# Ranking minibinder variants against a carboxypeptidase regulatory-like domain

A tryptophan sits in a loop near the end of the target chain, its broad ring next door to a glutamate. Helices bearing leucines, alanines and a phenylalanine form much of the remaining site. The target is a carboxypeptidase regulatory-like domain-containing protein from Streptosporangiaceae, possibly just one domain of it. All structures and binding changes here are computed, not measured.

Target sequence: MNGDVNDDAELENALRRAAELLDPVPASLMEVAVEAFRFRTVDAELAALTFDSMAGTAAVRGPAQARVLGFGGQEAGLDLEITAAGPSHRVVGQVTPPAHAVVEVRGDTPVSVTTDALGRFIVDRVPPGPLSFRCRVGDVVFTTEWVTV

Starting minibinder, 92 residues: SSEEELKLAKELIDEVDDAEDLKEIVKIGSIYFGGEVFEVEKLYRKIYEENLSLEEQKEGLKEILEKYKDDRNFIAFTIILLMLILEEKKKQ

Computed backbone of the complex, before any changes:
């Protein structure tokens, strides 16, 4: 039988076996793994980095100049401008094609923002480190490659 | 121990018989650990771009786990996902 009741039994059996076979793990890690597994059929496509203004010419770019990144998937993409603002960064982005979207900024301090009708958003005070963007645009979900800022 | 957990992970990988299942595990790893374990993001991209076979996907994931065998959260996360998907398949 395929249903939520059978899923709970399968989950409990797998977690019990994990507890027998692994050294103890944080409860939060277990919860994340379970959540990821339950929603694994959500078709989140990887949006590859298609443009990085810093690529191959870092010596030409001054500190105040915005870094421009482009990411593209099959049906949607994301364009970013990242500007240093003291110890952190300001990220100005736009999903493409223009549409309302929900953007999760994934990194050391994850945040979610909603774009305007043209797909534009701003995130301030982004610390240095790896970043990835998960975007929902209508029925399309994509996640960008990780970049370091 | 990390040696025992790495061995368990490899054994579980070998039990996967559906390339779509392994691709999903690599995708989830890329989403949650790609910033820490860059190679898992690269493997996920390679699976799509080069149409890797199931055996090539298995080899790729094993190599990453070997390199990051001391990253216990990544190893345990991967093992948990493998056990969940394999348990689901037992119903077939």
């Amino acid at each position: 039988m395929n249903g939520d009741v059978n899923d709970d039994a399968e989950l409990e059996n797998a977690l019990r076996r994990a507890a027998e076979l692994l050294d103890p793990v944080p409860a939060s890690l277990m919860e994340v793994a379970v959540e990821a597994f339950r929603f694994r059929t959500v078709d989140a496509e990887l949006a590859a980095l298609t443009f990085d203004s810093m690529a191959g010419t870092a010596a030409v770019r001054g500190p105040a100049q915005a870094r421009v990144l482009g990411f593209g998937g099959q049906e949607a993409g994301l364009d970013l401008e990242i500007t240093a603002a003291g110890p952190s960064h300001r990220v100005v982005g736009q999903v493409t094609p223009p549409a309302h979207a929900v953007v999760e900024v994934r990194g050391d301090t994850p945040v979610s923002v909603t774009t305007d009708a043209l797909g534009r958003f701003i995130v301030d005070r982004v610390p240095p480190g790896p970043l990835s963007f998960r975007c929902r645009v209508g029925d399309v979900v994509f996640t960008t490659e990780w970049v370091t800022v | 121990s990390s040696e025992e957990e790495l061995k368990l992970a490899k054994e579980l990988i070998d039990e996967v018989d559906d390339a779509e299942d392994l691709k999903e595990i690599v995708k989830i790893g890329s989403i949650y650990f790609g910033g820490e374990v860059f190679e898992v993001e690269k493997l996920y991209r390679k699976i799509y771009e080069e149409n890797l076979s199931l055996e090539e996907q298995k080899e790729g994931l094993k190599e990453i786990l070997e390199k990051y065998k001391d990253d216990r959260n990544f190893i345990a996360f991967t093992i948990i996902l493998l056990m969940l998907i394999l348990e689901e398949k037992k119903k077939q």

Each mutant makes two swaps in the working design, the best binder so far, and is compared with it. Swapped residues always belong to the binder, and pairing makes their individual effects uncertain.

## Ile5 and Asn33

This mutant has isoleucine in place of Glu5 and asparagine in place of Phe33. Glu5 touches target Leu22 and hydrogen-bonds to target Asp23's backbone; Phe33 grazes target Leu29. The pair is predicted to weaken binding. No reliable pose emerges to explain why.

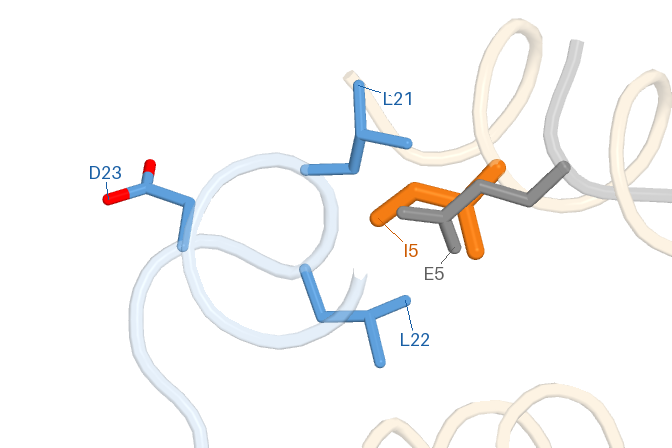
Isoleucine (orange) in place of Glu5 (gray), with target Leu21, Leu22 and Asp23 (blue). Dashes in these pictures mark polar contacts in a single prediction; a bond that most other predictions lack is treated as absent in the text.

## Gln41 and Leu85

Next come glutamine in place of Glu41 and leucine in place of Ile85. Glu41, on helix 3, hydrogen-bonds to target Trp146's backbone beside target Glu145; Ile85, on helix 5, meets target Phe37.

The swaps are expected to enhance affinity greatly, and both enter the working design. Gln41 keeps the hydrogen bond and now also rests against Trp146. Leu85 stays on Phe37, joined by binder Leu81, and binder Arg45 gains a hydrogen bond to target Leu49's backbone. A neutral amide plausibly relieves repulsion from Glu145, though improved helix packing may contribute.

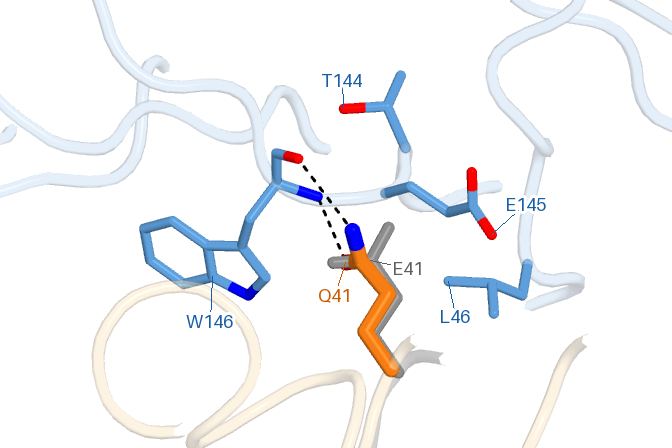
Glutamine in place of Glu41, with target Glu145 and Trp146.

## Arg48 and Tyr87

Arginine in place of Tyr48 accompanies tyrosine in place of Glu87. Tyr48 skims target Ala48 and Glu145, while Glu87 skims target Glu10 and Ala14. Predicted affinity is about the same, so neither is kept. Tyr87 reaches target Leu11 and Arg48 finds no steady partner, suggesting peripheral positions.

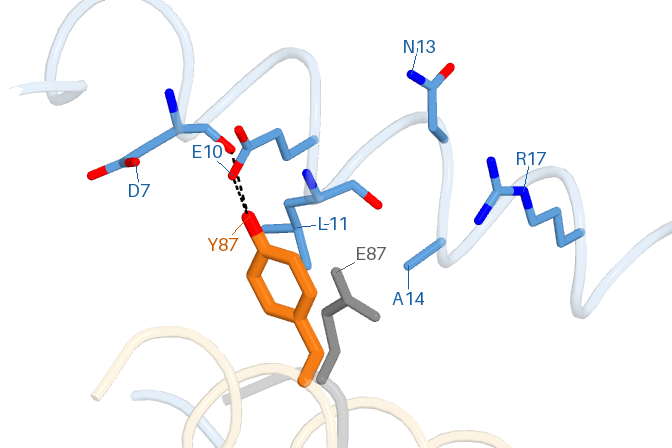
Tyrosine in place of Glu87, with target Glu10, Leu11 and Ala14.

## Tyr34 and Leu79

Here tyrosine stands in place of Gly34, which brushes target Trp146, and leucine in place of Ile79, which contacts target Leu22. Binding is predicted to weaken sharply. Leu79 retains its contact and Tyr34 meets target Pro130 and Trp146, but binder Ser30 loses its backbone hydrogen bond to Trp146. The ring may wedge helix 2 away.

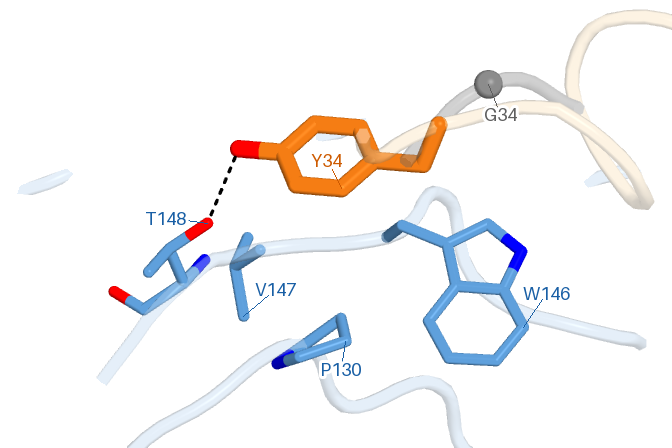
Tyrosine in place of Gly34, with target Pro130 and Trp146.

## Val35 and Asn41

Valine goes in place of Gly35, which grazes target Pro130 and Trp146, and asparagine in place of Gln41, Trp146's hydrogen-bond partner. A large reduction in affinity is expected. Val35 touches Trp146, but binder positions 30, 31 and 41 each lose a hydrogen bond. Asparagine may be too short, and valine may crowd the target loop.

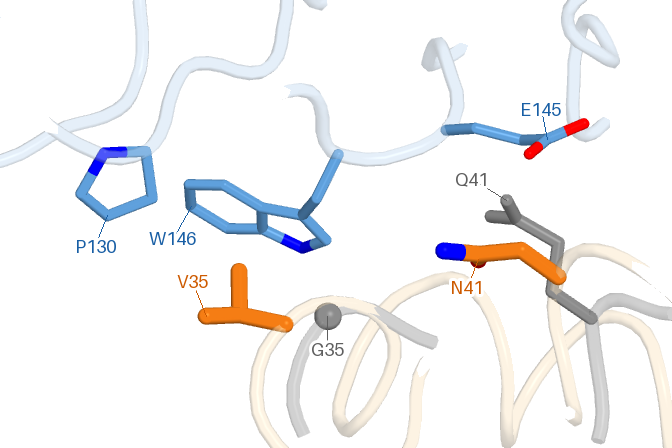
Asparagine in place of Gln41 and valine in place of Gly35, with target Pro130, Glu145 and Trp146.

## Arg31 and Ile81

This mutant carries arginine in place of Ile31, whose backbone hydrogen-bonds to target Arg106 and Trp146, and isoleucine in place of Leu81, which lies against target Ala33 and Phe37. It is predicted to weaken binding severely. Repulsion from Arg106 is conceivable, but the pose is too uncertain to tell.

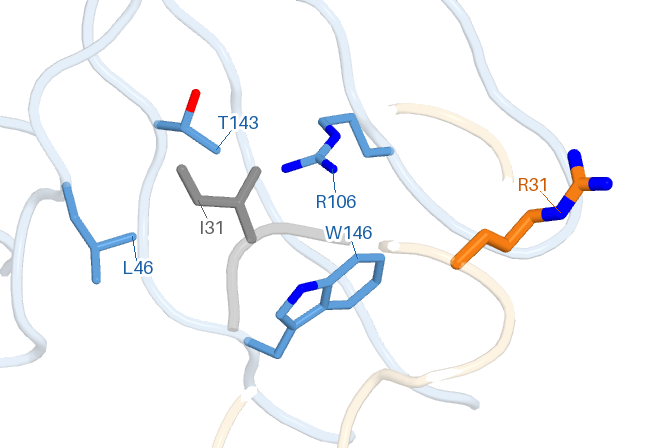
Arginine in place of Ile31, overlaid on the earlier pose, with target Arg106 and Trp146.

## Arg5 and Tyr45

Arginine in place of Glu5, beside target Leu22 and Asp23, comes with tyrosine in place of Arg45, which salt-bridges target Glu145 and hydrogen-bonds to target Leu49. Together they are expected to reduce affinity greatly. Arg5 still touches Leu22; Tyr45 merely rests on target Ala48 and Glu145. Losing those polar links probably costs more than the ring repays.

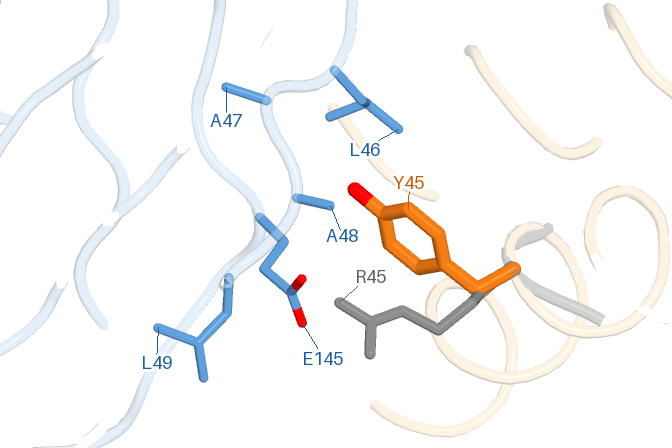
Tyrosine in place of Arg45, with target Ala48, Leu49 and Glu145.

## Gly72 and Leu77

Helix 5 receives glycine in place of Arg72 and leucine in place of Phe77. Arg72 hydrogen-bonds to the target backbone at Asp23 and Pro24; Phe77 covers target Leu29, Val32 and Ala33. The prediction is weaker binding. Gly72 makes no lasting contact and Leu77 misses Val32, so thinner hydrophobic coverage may contribute.

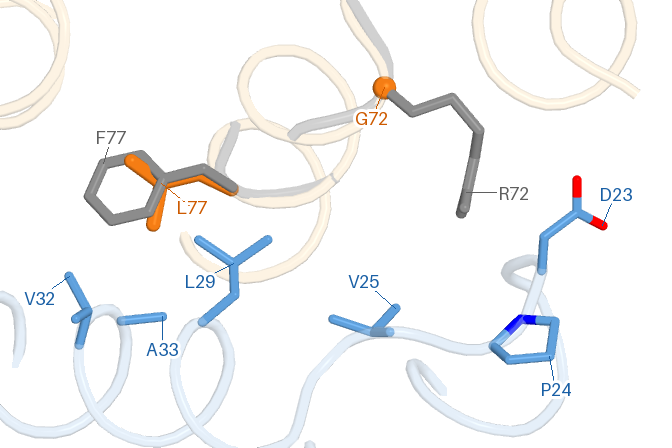
Leucine in place of Phe77 and glycine in place of Arg72, with target Asp23, Leu29 and Val32.

## Tyr34 and Gly41

Tyrosine in place of Gly34 now joins glycine in place of Gln41. Both original residues border target Trp146, and Gln41 hydrogen-bonds to it. Expected affinity falls steeply. Without a dependable pose, contacts cannot explain the drop.

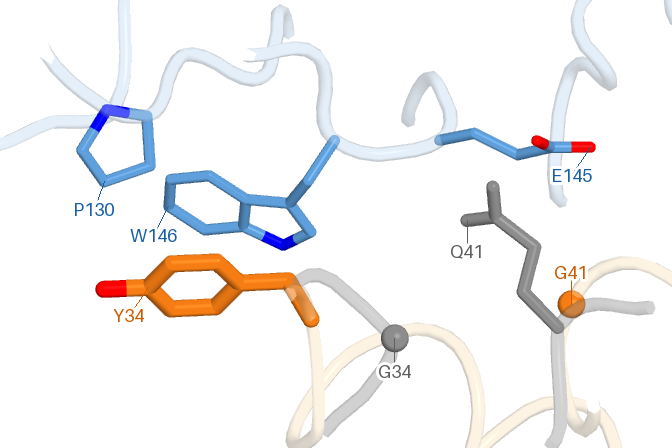
Glycine in place of Gln41 and tyrosine in place of Gly34, with target Pro130, Glu145 and Trp146.

## Trp34 and Trp84

Tryptophan appears in place of both Gly34, at the edge of target Trp146, and Leu84, nestled among target Leu11, Val34 and Phe37. This is predicted to weaken binding greatly. The pose is unresolved, though either ring could be too bulky.

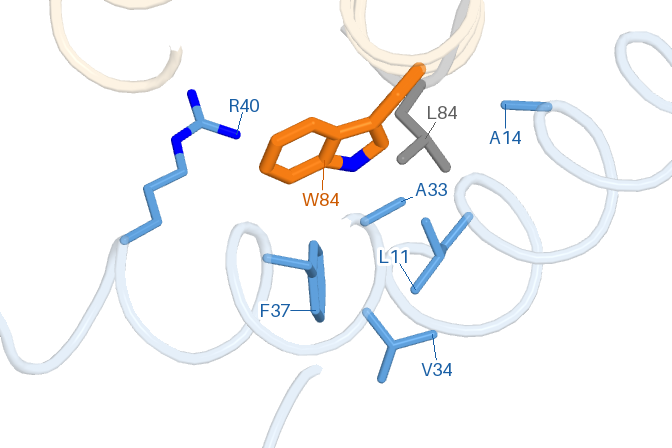
Tryptophan in place of Leu84, with target Leu11, Val34 and Phe37.

## Glu31 and Trp33

Helix 2 takes glutamate in place of Ile31, backbone partner of target Arg106 and Trp146, and tryptophan in place of Phe33, which skims target Leu29. Much weaker binding is predicted. Those contacts persist, and although binder Arg45 loses its bond to target Leu49, the cause remains unclear.

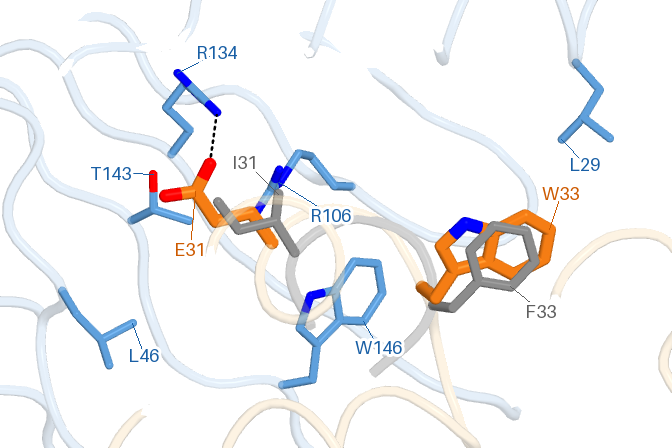
Glutamate in place of Ile31 and tryptophan in place of Phe33, with target Leu29, Arg106 and Trp146.

## Glu41 and Ile81

Glutamate returns in place of Gln41, against target Glu145 and Trp146, alongside isoleucine in place of Leu81, against target Ala33 and Phe37. The combination is expected to reduce affinity sharply. Ile81 keeps both contacts and Glu41 the hydrogen bond, but two negative charges meet again, making repulsion a likely contributor.

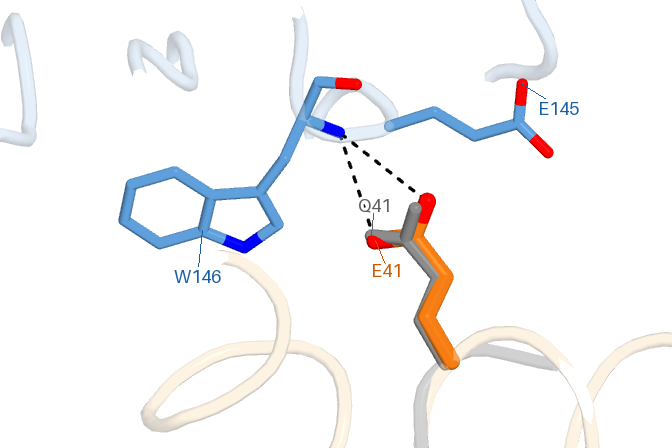
Glutamate in place of Gln41, with target Glu145 and Trp146.

## Glu32 and Asn91

This mutant puts glutamate in place of Tyr32, which rests on target Val32 and Ala36, and asparagine in place of Lys91, which hardly reaches target Asp7.

The pair is predicted to strengthen binding and joins the working design. Glu32 still touches target Val32 and forms salt bridges with target Arg106 and Arg134, while Asn91 hydrogen-bonds to target Glu10. A carboxylate suits two neighboring arginines, although either swap could supply the gain.

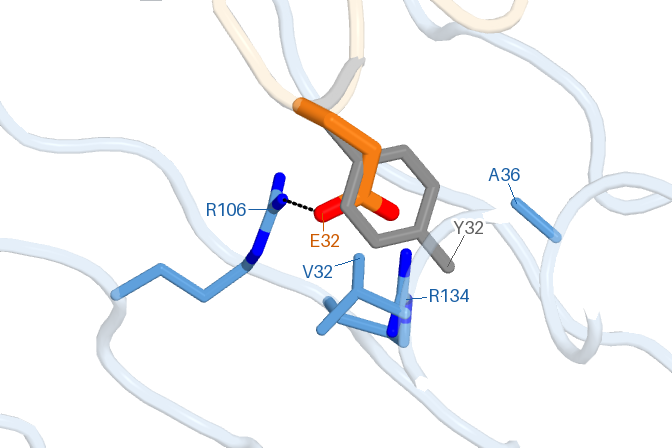
Glutamate in place of Tyr32, with target Val32, Arg106 and Arg134.

## His72 and Arg84

Histidine goes in place of Arg72, now hydrogen-bonded only to target Pro24, and arginine in place of Leu84, surrounded by target Leu11, Ala14, Leu15, Val34 and Phe37. Reduced affinity is expected. His72 preserves the bond, whereas Arg84 retains only Phe37, probably because charge fits this oily pocket poorly.

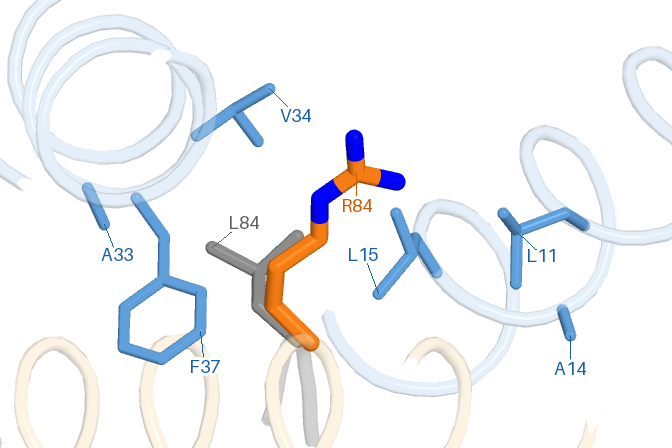
Arginine in place of Leu84, with target Leu11, Leu15 and Phe37.

## Glu72 and Gln83

Glutamate in place of Arg72, target Pro24's partner, accompanies glutamine in place of Met83, which lies along target Arg17, Ala18 and Leu21. Predicted binding is essentially unchanged, and the working design stays. Glu72 has no stable contact and Gln83 just brushes Ala18, suggesting the original contacts are dispensable.

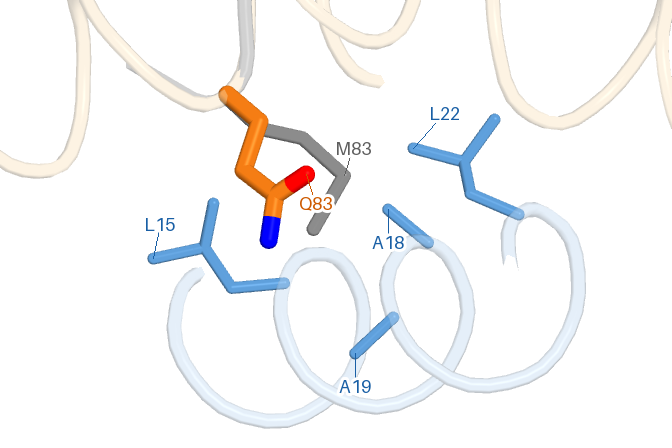
Glutamine in place of Met83, the old binder overlaid on the new pose, with target Ala18 and Leu22.

## Val28 and Met41

Next is valine in place of Ile28, which contacts target Ala36 and Arg40, with methionine in place of Gln41, bonded to target Trp146. The swaps are predicted to weaken binding substantially. No trustworthy pose results, but methionine lacks glutamine's hydrogen-bonding amide and valine has less reach, either of which could matter.

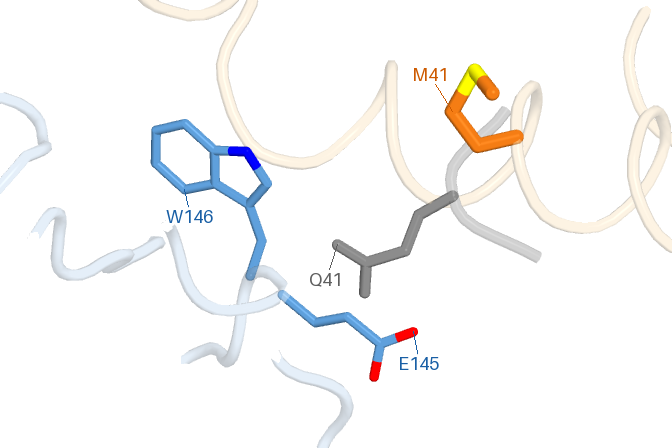
Methionine in place of Gln41, overlaid on the earlier pose, with target Glu145 and Trp146.

## Leu35 and Asp85

Leucine stands in place of Gly35, lightly touching target Pro130 and Trp146, and aspartate in place of Leu85, against target Phe37. Affinity is expected to drop greatly. Both newcomers contact the same partners, while binder Arg45 loses its bond to target Leu49. Crowding at the loop or charge against Phe37 could be responsible.

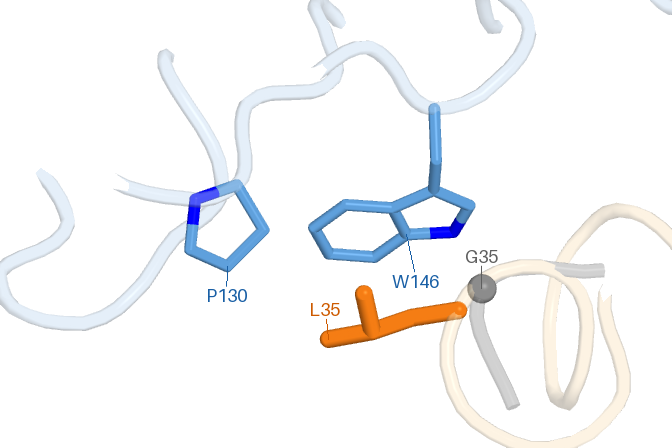
Leucine in place of Gly35, with target Pro130 and Trp146.

## Glu32, Gln41, Leu85 and Asn91 together

The best design in the series carries these four swaps and is predicted to bind far more strongly than the start.

Final sequence: SSEEELKLAKELIDEVDDAEDLKEIVKIGSIEFGGEVFEVQKLYRKIYEENLSLEEQKEGLKEILEKYKDDRNFIAFTIILLMLLLEEKKNQ

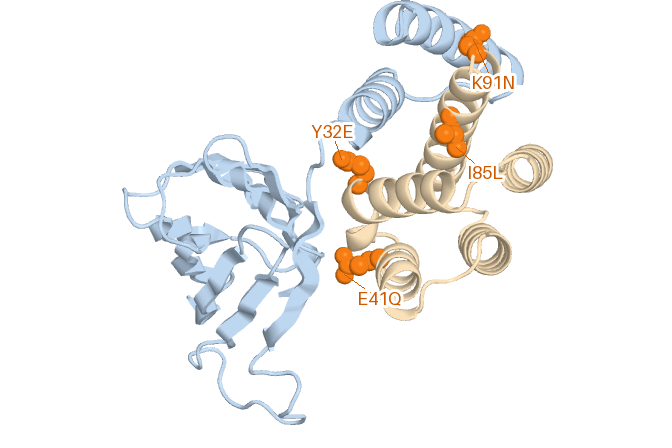
The final complex, with the target pale blue, the binder pale orange and side chains differing from the start as orange spheres.

## What this target wants

Around target Trp146, the predictions favor a close polar fit: backbone hydrogen bonds from binder positions 30 and 31, and a neutral amide of glutamine's length at 41. They also favor complementary charges, with binder Arg45 facing target Glu145 and binder Glu32 facing target Arg106 and Arg134.

Against the target's helices, they favor hydrophobic coverage from binder Phe77 and from binder leucines 81, 84 and 85, which gather around target Phe37. Binder Asn91 adds a hydrogen bond at the edge, while binder positions 48, 72, 83 and 87 look more tolerant.

Allowing for the paired swaps, the predictions argue for keeping binder Ile31, and against bulk at binder glycines 34 and 35, negative charge at 41, and charged side chains at 84 or 85.